A helical minibinder against the GTPase Era

The site on the alphaproteobacterial GTPase Era posed a problem of mixed chemistry. Its helices and loops placed aliphatic and aromatic side chains among acidic and basic ones, so a binder had to cover nonpolar surface without burying charges that lacked a partner. The starting design was a minibinder of three helices and 73 residues, with no reliably modelled position on the target.

Target sequence: MTVSEPTRCAFVAVLGAPNAGKSTLVNAFVGTKVSIVSPKVQTTRTRVRGVAMSGNAQIVFIDTPGIFRTAKRRLERAMVAAAWGGAADADRLMLTIDAARGIDDDTRVIIDTLKSASSTGVILVLNKIDLVERSKLLALTESLFNEGIFERVFMISAKSGDGIDDLLACLVESAPEGPWMFPEDEVSDVPQRLLAAELTREKVFLNLHEELPYSITVETERWDERPDGSVRIDQTIYVMRDSQRMIVLGKGGSKIRSIGASARKELESLLERRIHLFLHVTVREQWAEDPSRYNAWGLDYNV

Starting binder sequence: DDEEFAKEIHDQIYRMFKEGISEEDAEKLIEKLEELIERFSKSGNKYMVRILKYFLGFLYIRLRRIRFFSRIR

Predicted structure:
Amino acid sequence: MTVSEPTRCAFVAVLGAPNAGKSTLVNAFVGTKVSIVSPKVQTTRTRVRGVAMSGNAQIVFIDTPGIFRTAKRRLERAMVAAAWGGAADADRLMLTIDAARGIDDDTRVIIDTLKSASSTGVILVLNKIDLVERSKLLALTESLFNEGIFERVFMISAKSGDGIDDLLACLVESAPEGPWMFPEDEVSDVPQRLLAAELTREKVFLNLHEELPYSITVETERWDERPDGSVRIDQTIYVMRDSQRMIVLGKGGSKIRSIGASARKELESLLERRIHLFLHVTVREQWAEDPSRYNAWGLDYNV
Amino acid sequence: DDEEFAKEIHDQIYRMFKEGISEEDAEKLIEKLEELIERFSKSGNKYMVRILKYFLGFLYIRLRRIRFFSRIR
Repeated sequence: MTVSEPTRCAFVAVLGAPNAGKSTLVNAFVGTKVSIVSPKVQTTRTRVRGVAMSGNAQIVFIDTPGIFRTAKRRLERAMVAAAWGGAADADRLMLTIDAARGIDDDTRVIIDTLKSASSTGVILVLNKIDLVERSKLLALTESLFNEGIFERVFMISAKSGDGIDDLLACLVESAPEGPWMFPEDEVSDVPQRLLAAELTREKVFLNLHEELPYSITVETERWDERPDGSVRIDQTIYVMRDSQRMIVLGKGGSKIRSIGASARKELESLLERRIHLFLHVTVREQWAEDPSRYNAWGLDYNV
Repeated sequence: DDEEFAKEIHDQIYRMFKEGISEEDAEKLIEKLEELIERFSKSGNKYMVRILKYFLGFLYIRLRRIRFFSRIR
């Protein structure tokens, strides 16, 4: 099936000090979906933080690891590259700043690095503006624009959600023509399947955390939407040993029924749909050694 | 040691989830865990990276739920 309208795709590097709210910002663009990345795009130098879809545009938010240690050379590669040559180079740079903290030492390092690389056209994002007086925001904005690298500023509030849509629209407007990096079927329903799996895992964690540390994963095996608007969801809870399986089941299956009821209730609330949730518990001693299970979260690991 | 550190994080997250973690606290903890993951990745400590990523999954989901409910209210 060929799409007659041209697709667009932009890679946006999300820069900022620790605790500037980078992950929070990306999650706001994705909405209720978990940020999920296909293994095909992950590289040793670039991590995808999330993918947002808007019309015919796909915005891929990336992390540029190591910027603080050898930032000039790595940032120069990100700034110079305009083509997709096998390494994910950014089309736009976005610097996120906690407006209450202002220009801290980490932020100064990032700004100085960008200036040394002769960067221009950087998008400035002032986060947490609800905590800062207007006069201080104006002064901070003026100071930052005098650095000479910023094209536009967006002021956002996590409390109200203000500014998020405008920022996304800006990124979409400037997105170059090109194929989507992630096919629609990998993006459209995968976050909900992972959201459901993680909600169930949380219920296991809250009920059994002292007995099963770091040893539980959940997979959504089936996601069937019914004509009446309800959804059938089948999930497997993986444990490493049979003794753990017995703990999850509980006496007469009481614990797994409680976990399932709690997970179903929350899923129905979050998705605003009737949910038919079916849980199974299976022993798989090698789940921690199967990297494909972590790739859907955008996580790399090497056992 | 690493096992002791992982247990401290595990217990802290449990307490915060039981008491009701705020959006701001979840954001701060996510950023802190991402920083720690990067440091342990550089040192080749795959055990800690896996454990920290395990915890990060809980926080992403909780933060999305907090935001979802605040928007529909």

Each variant was made from the parent, meaning the best design up to that point, and compared with it. All structures were computed rather than measured, so every effect on binding should be read as a prediction.

The first variant, H10D, ranked lower than the starting design. It replaced a histidine in the binder's first helix with a shorter, negatively charged aspartate. Neither design could be placed on Era with confidence, so no contact could account for the decline, and His10 was retained.

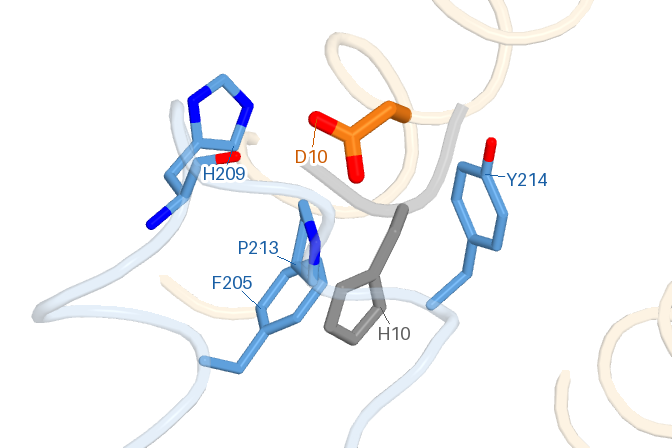
H10D with the old binder laid onto the new pose, showing the old side chain in gray, the new one in orange and target residues Phe205, His209, Pro213 and Tyr214 in blue. Each close-up shows one of several predicted models, with close polar atoms joined by dashes; the discussion ignores those that don't recur across predictions.

For K42R/Y47H, the predicted effect was neutral. One change preserved a positive charge in the second helix, and the other put a smaller, more polar ring into the third. The binding mode remained unresolved, and neither change was kept.

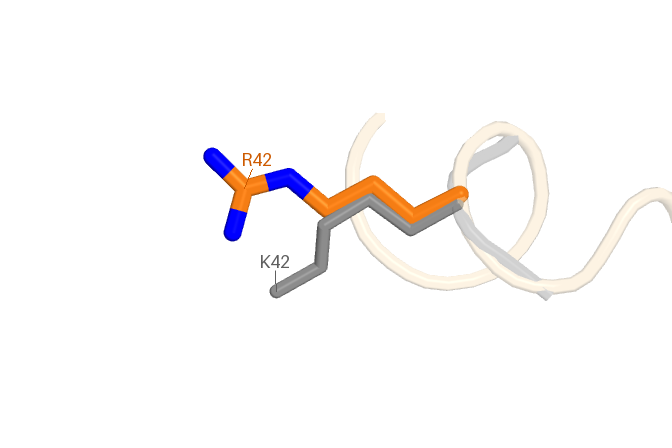
K42R in an overlay of the two binders, with no target residue near enough to be drawn.

E38A came out about level with the parent in the prediction. It removed a negative charge from the second helix in favor of alanine, which generally suits helices, but the binder still lacked a defined place on the target. Glu38 stayed.

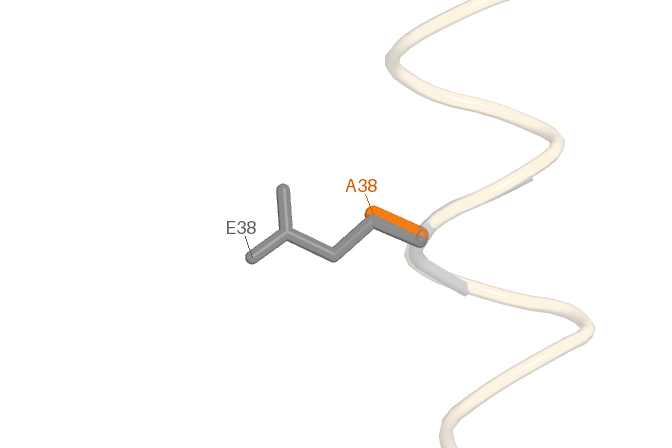
E38A after superposition of the binders, with no target residue close enough to appear.

R64F outperformed the parent in silico. The complex now had a credible arrangement, in which Phe64 of the binder's third helix lay against Ile36 and Leu195 of Era. These aliphatic side chains offer nothing to balance the charge of an arginine, whereas a phenyl ring can be buried against them at little cost. The ring therefore probably supplied a hydrophobic anchor, and this variant became the parent.

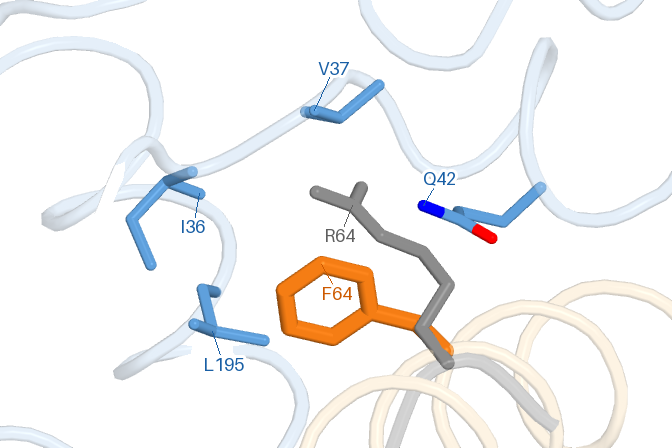
R64F, with the old binder laid onto the new pose, beside target residues Ile36, Val37, Gln42 and Leu195.

Y54M/R67E was expected to be a far weaker binder. In the parent, Tyr54 had rested against the target's Arg201, Tyr214 and Trp287, with a hydrogen bond from its backbone to Arg201. Binder Arg67 had donated a hydrogen bond to the backbone of Era's Gln42 and lain against its Arg47, despite their like charges. With both replaced, the model no longer settled on a placement. Methionine lacks the flat aromatic face of tyrosine, and glutamate cannot donate that hydrogen bond, so either loss may have outweighed any relief of repulsion. The pair was discarded.

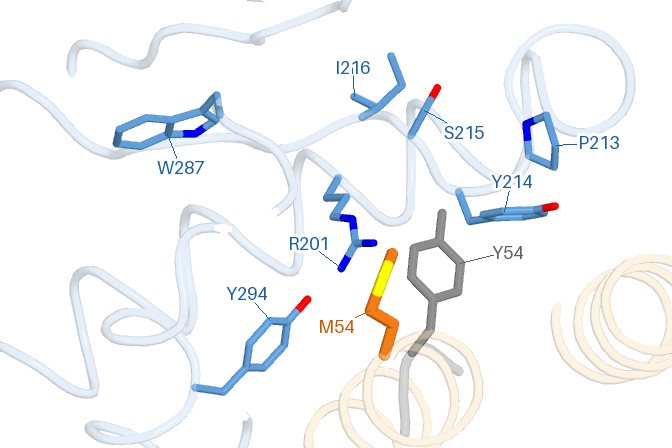
Y54M among target residues including Arg201, Tyr214, Ser215, Ile216 and Trp287.

S41L/Y60T fell behind in the prediction. Binder Ser41 had contacted the target's Val303, and Tyr60 had packed against its Thr43 and Leu299, but the variant's position on Era became uncertain. Threonine has much less reach than tyrosine and is less favorable in a helix, while leucine may have been too bulky in place of serine. The two effects could not be separated, and the parent stood.

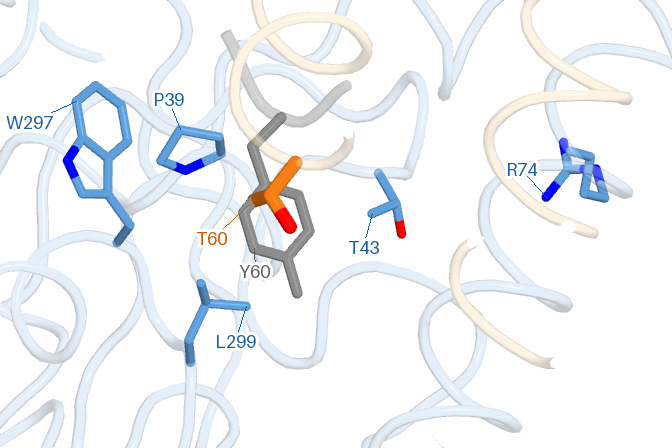
Y60T with target residues Pro39, Thr43, Arg74, Trp297 and Leu299.

F68V ranked about the same as the parent. Although the binder shifted, valine preserved the contact that Phe68 had made with Era's Leu270. An aromatic ring was apparently dispensable here, but removing it brought no advantage, and the change was not adopted.

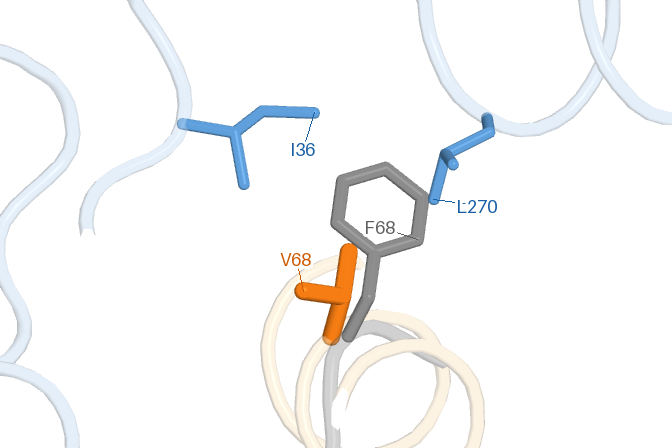
F68V in overlaid binders, next to target residues Ile36 and Leu270.

With F68L, predicted binding was again essentially unchanged. Leucine packed against the target's Val34 instead of Leu270, exchanging one aliphatic neighbor for another. Taken with the valine result, this suggested a position that accepted hydrophobic side chains of several shapes. Phe68 remained.

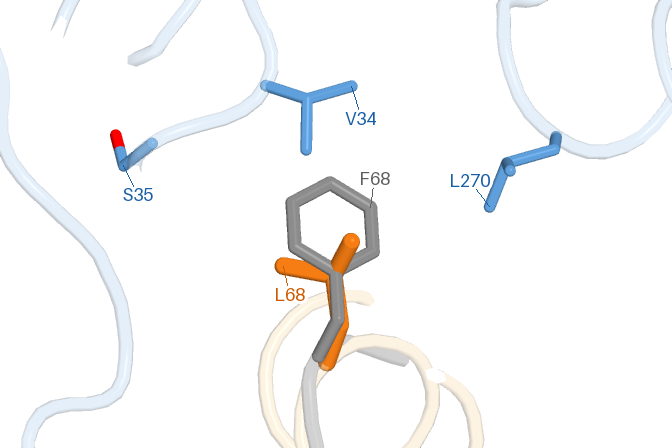
F68L after superposition, with target residues Val34, Ser35 and Leu270.

I30L neither outperformed nor underperformed the parent in silico. Ile30, in the binder's second helix, had touched Era's Thr43, whereas leucine made no persistent contact with the target. That interaction seemed to contribute little, and the change was left out.

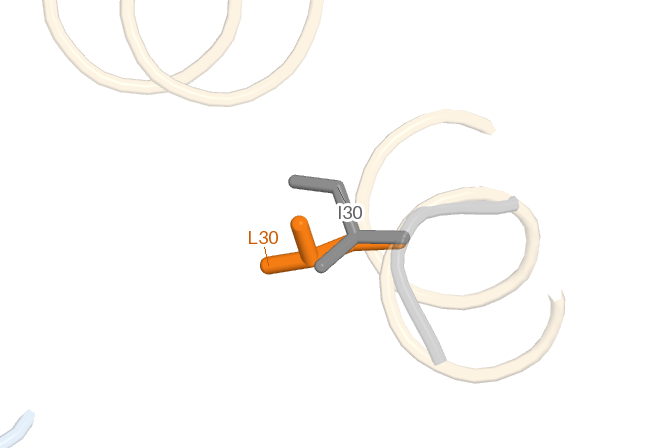
I30L with the binders overlaid and no target residue within drawing range.

H10D, now made in the parent carrying Phe64, ranked far higher. Aspartate stayed against the target's Phe205, His209 and Tyr214, as histidine had, and added a hydrogen bond to His209. Elsewhere, binder Tyr54 traded its packing against Arg201 for packing against Ser215. A carboxylate is a good acceptor for an imidazole NH, which plausibly explained the gain. The same change had been unfavorable in the starting design, perhaps because such a bond helps only once the binder is held in place. Asp10 was carried forward with Phe64.

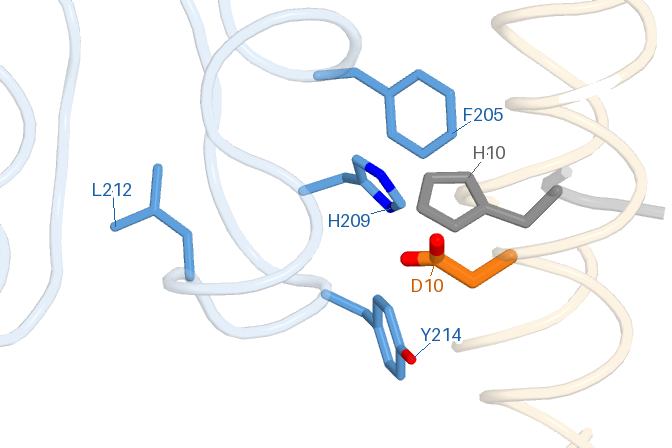
H10D beside target residues Phe205, His209, Leu212 and Tyr214.

The predicted effect of S43E/G57P was negative. Binder position 43 made no lasting target contact as either serine or glutamate. Gly57 had only grazed Era's Glu198 and Arg201, while proline packed against Trp297 and Leu299. The binder moved, gaining backbone hydrogen bonds from its Ala6 to target Tyr214 and from its Lys53 side chain to the main chain of Asp300, along with packing of Phe55 against Phe205. In exchange, its Phe17 left Leu206, and its Tyr54 left Ser215 and Ile216. These losses may have outweighed the gains, though neither change could be singled out, and the parent was kept.

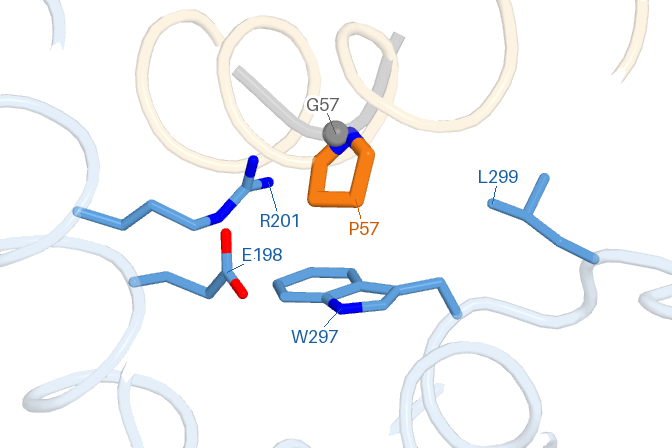
G57P, with the old binder laid onto the new pose, near target residues Glu198, Arg201, Trp297 and Leu299.

I51V/K53S underperformed the parent in silico. Valine still contacted the target's Tyr214, as Ile51 had. Binder Lys53 had lightly brushed Asp300 and Tyr301, and serine reached only the latter. As the binder shifted, its Tyr54 regained packing against Arg201, while its Tyr60 lost Leu299. Shortening both side chains may have loosened the fit, but these modest differences gave no clear explanation. Both changes were dropped.

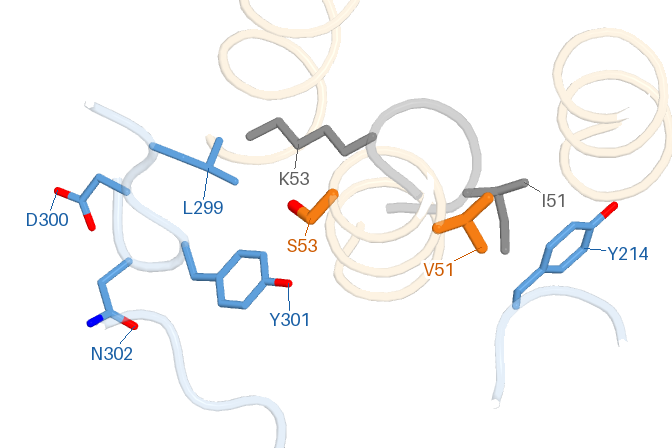
K53S and I51V with target residues Tyr214, Leu299, Asp300, Tyr301 and Asn302.

Y60K/I72R came out far behind in the prediction. Lysine maintained the contact of Tyr60 with Era's Leu299. Binder Ile72 had been marginally in touch with Lys22 and Arg49, and arginine, in a displaced complex, merely skimmed Pro39. Binder Tyr54 lost both its backbone hydrogen bond to Arg201 and its packing against Ile216, and Phe69 parted from Ser269. Both variants that removed Tyr60 had fared worse, which suggested that its ring helped to seat the helix, although each carried a second change. The parent was unaltered.

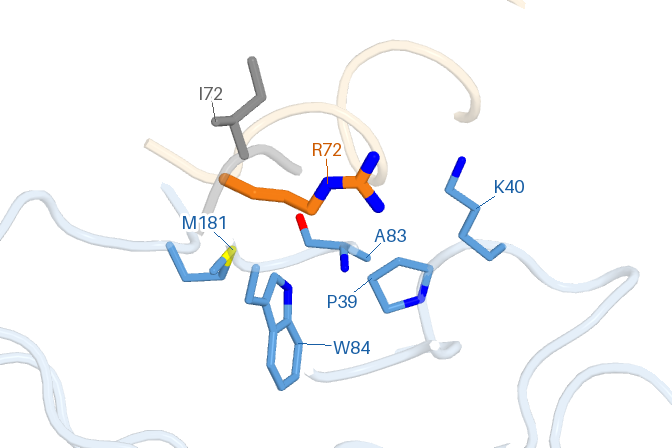
I72R in superposed binders, with target residues Pro39, Lys40, Ala83, Trp84 and Met181.

G57P/I72R was expected to be a stronger binder than the parent. Pro57 packed against the target's Trp297, adding nonpolar surface where glycine had offered almost none, and Arg72 now lay against Glu272 and formed a salt bridge with it. Binder Lys53 gained a hydrogen bond to the backbone of Asp300, while Arg71 came close to the similarly charged Arg49. Proline usually strains a helix, but its ring pairs well with tryptophan, and this contact and the new ion pair may together have explained the gain. Neither change was tested alone, and each had earlier appeared in a lower-ranked variant, so the credit belonged to the pair. Both were kept.

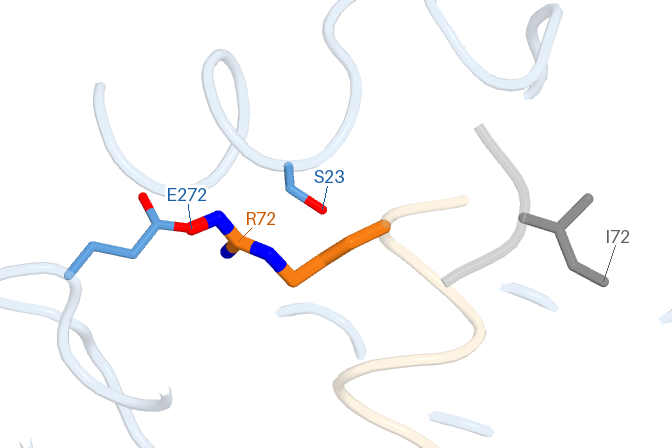
I72R, with the old binder laid onto the new pose, beside target residues Ser23 and Glu272.

This variant was the best overall. It carried H10D/G57P/R64F/I72R, ranked far higher than the starting design and had a confidently predicted interface.

Final binder sequence: DDEEFAKEIDDQIYRMFKEGISEEDAEKLIEKLEELIERFSKSGNKYMVRILKYFLPFLYIRLFRIRFFSRRR

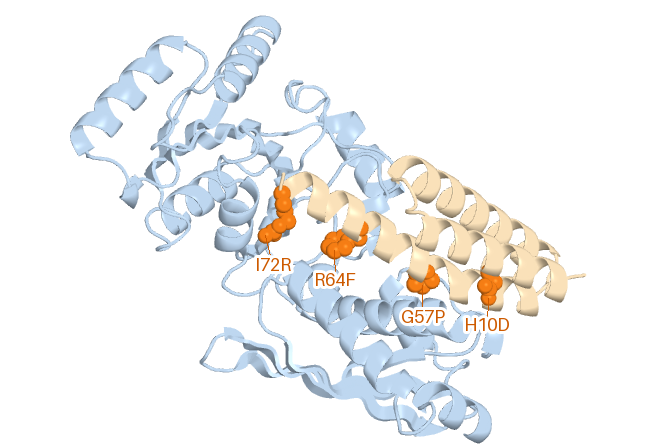
The final complex, with Era in pale blue, the binder in pale orange and side chains that differ from the start as orange spheres.

The predictions favored a binder whose third helix carried most of the interface, supported by the first. The clearest preferences were for a hydrophobic ring at binder position 64, against Era's Ile36 and Leu195, and, with that ring present, for aspartate at position 10 to accept a hydrogen bond from His209. In the final model, binder Tyr14, Phe17 and Phe58 covered the target helix around Phe205 and Leu206, while Tyr54 lay along the loop from Tyr214 to Ile216. Binder Pro57, Tyr60 and Ile61 met Trp297. Around this nonpolar core, binder Arg62, Arg65 and Arg72 paired with acidic residues at Era's Glu202, Glu266 and Glu272. Many of these contacts were never varied, and Pro57 and Arg72 were favored only together. Position 68 accepted each hydrophobic residue tried. The predictions argued against arginine at position 64 and, less certainly because the changes came in pairs, against removing the rings of Tyr54 and Tyr60, reversing the charge of Arg67, or shortening Ile51 and Lys53.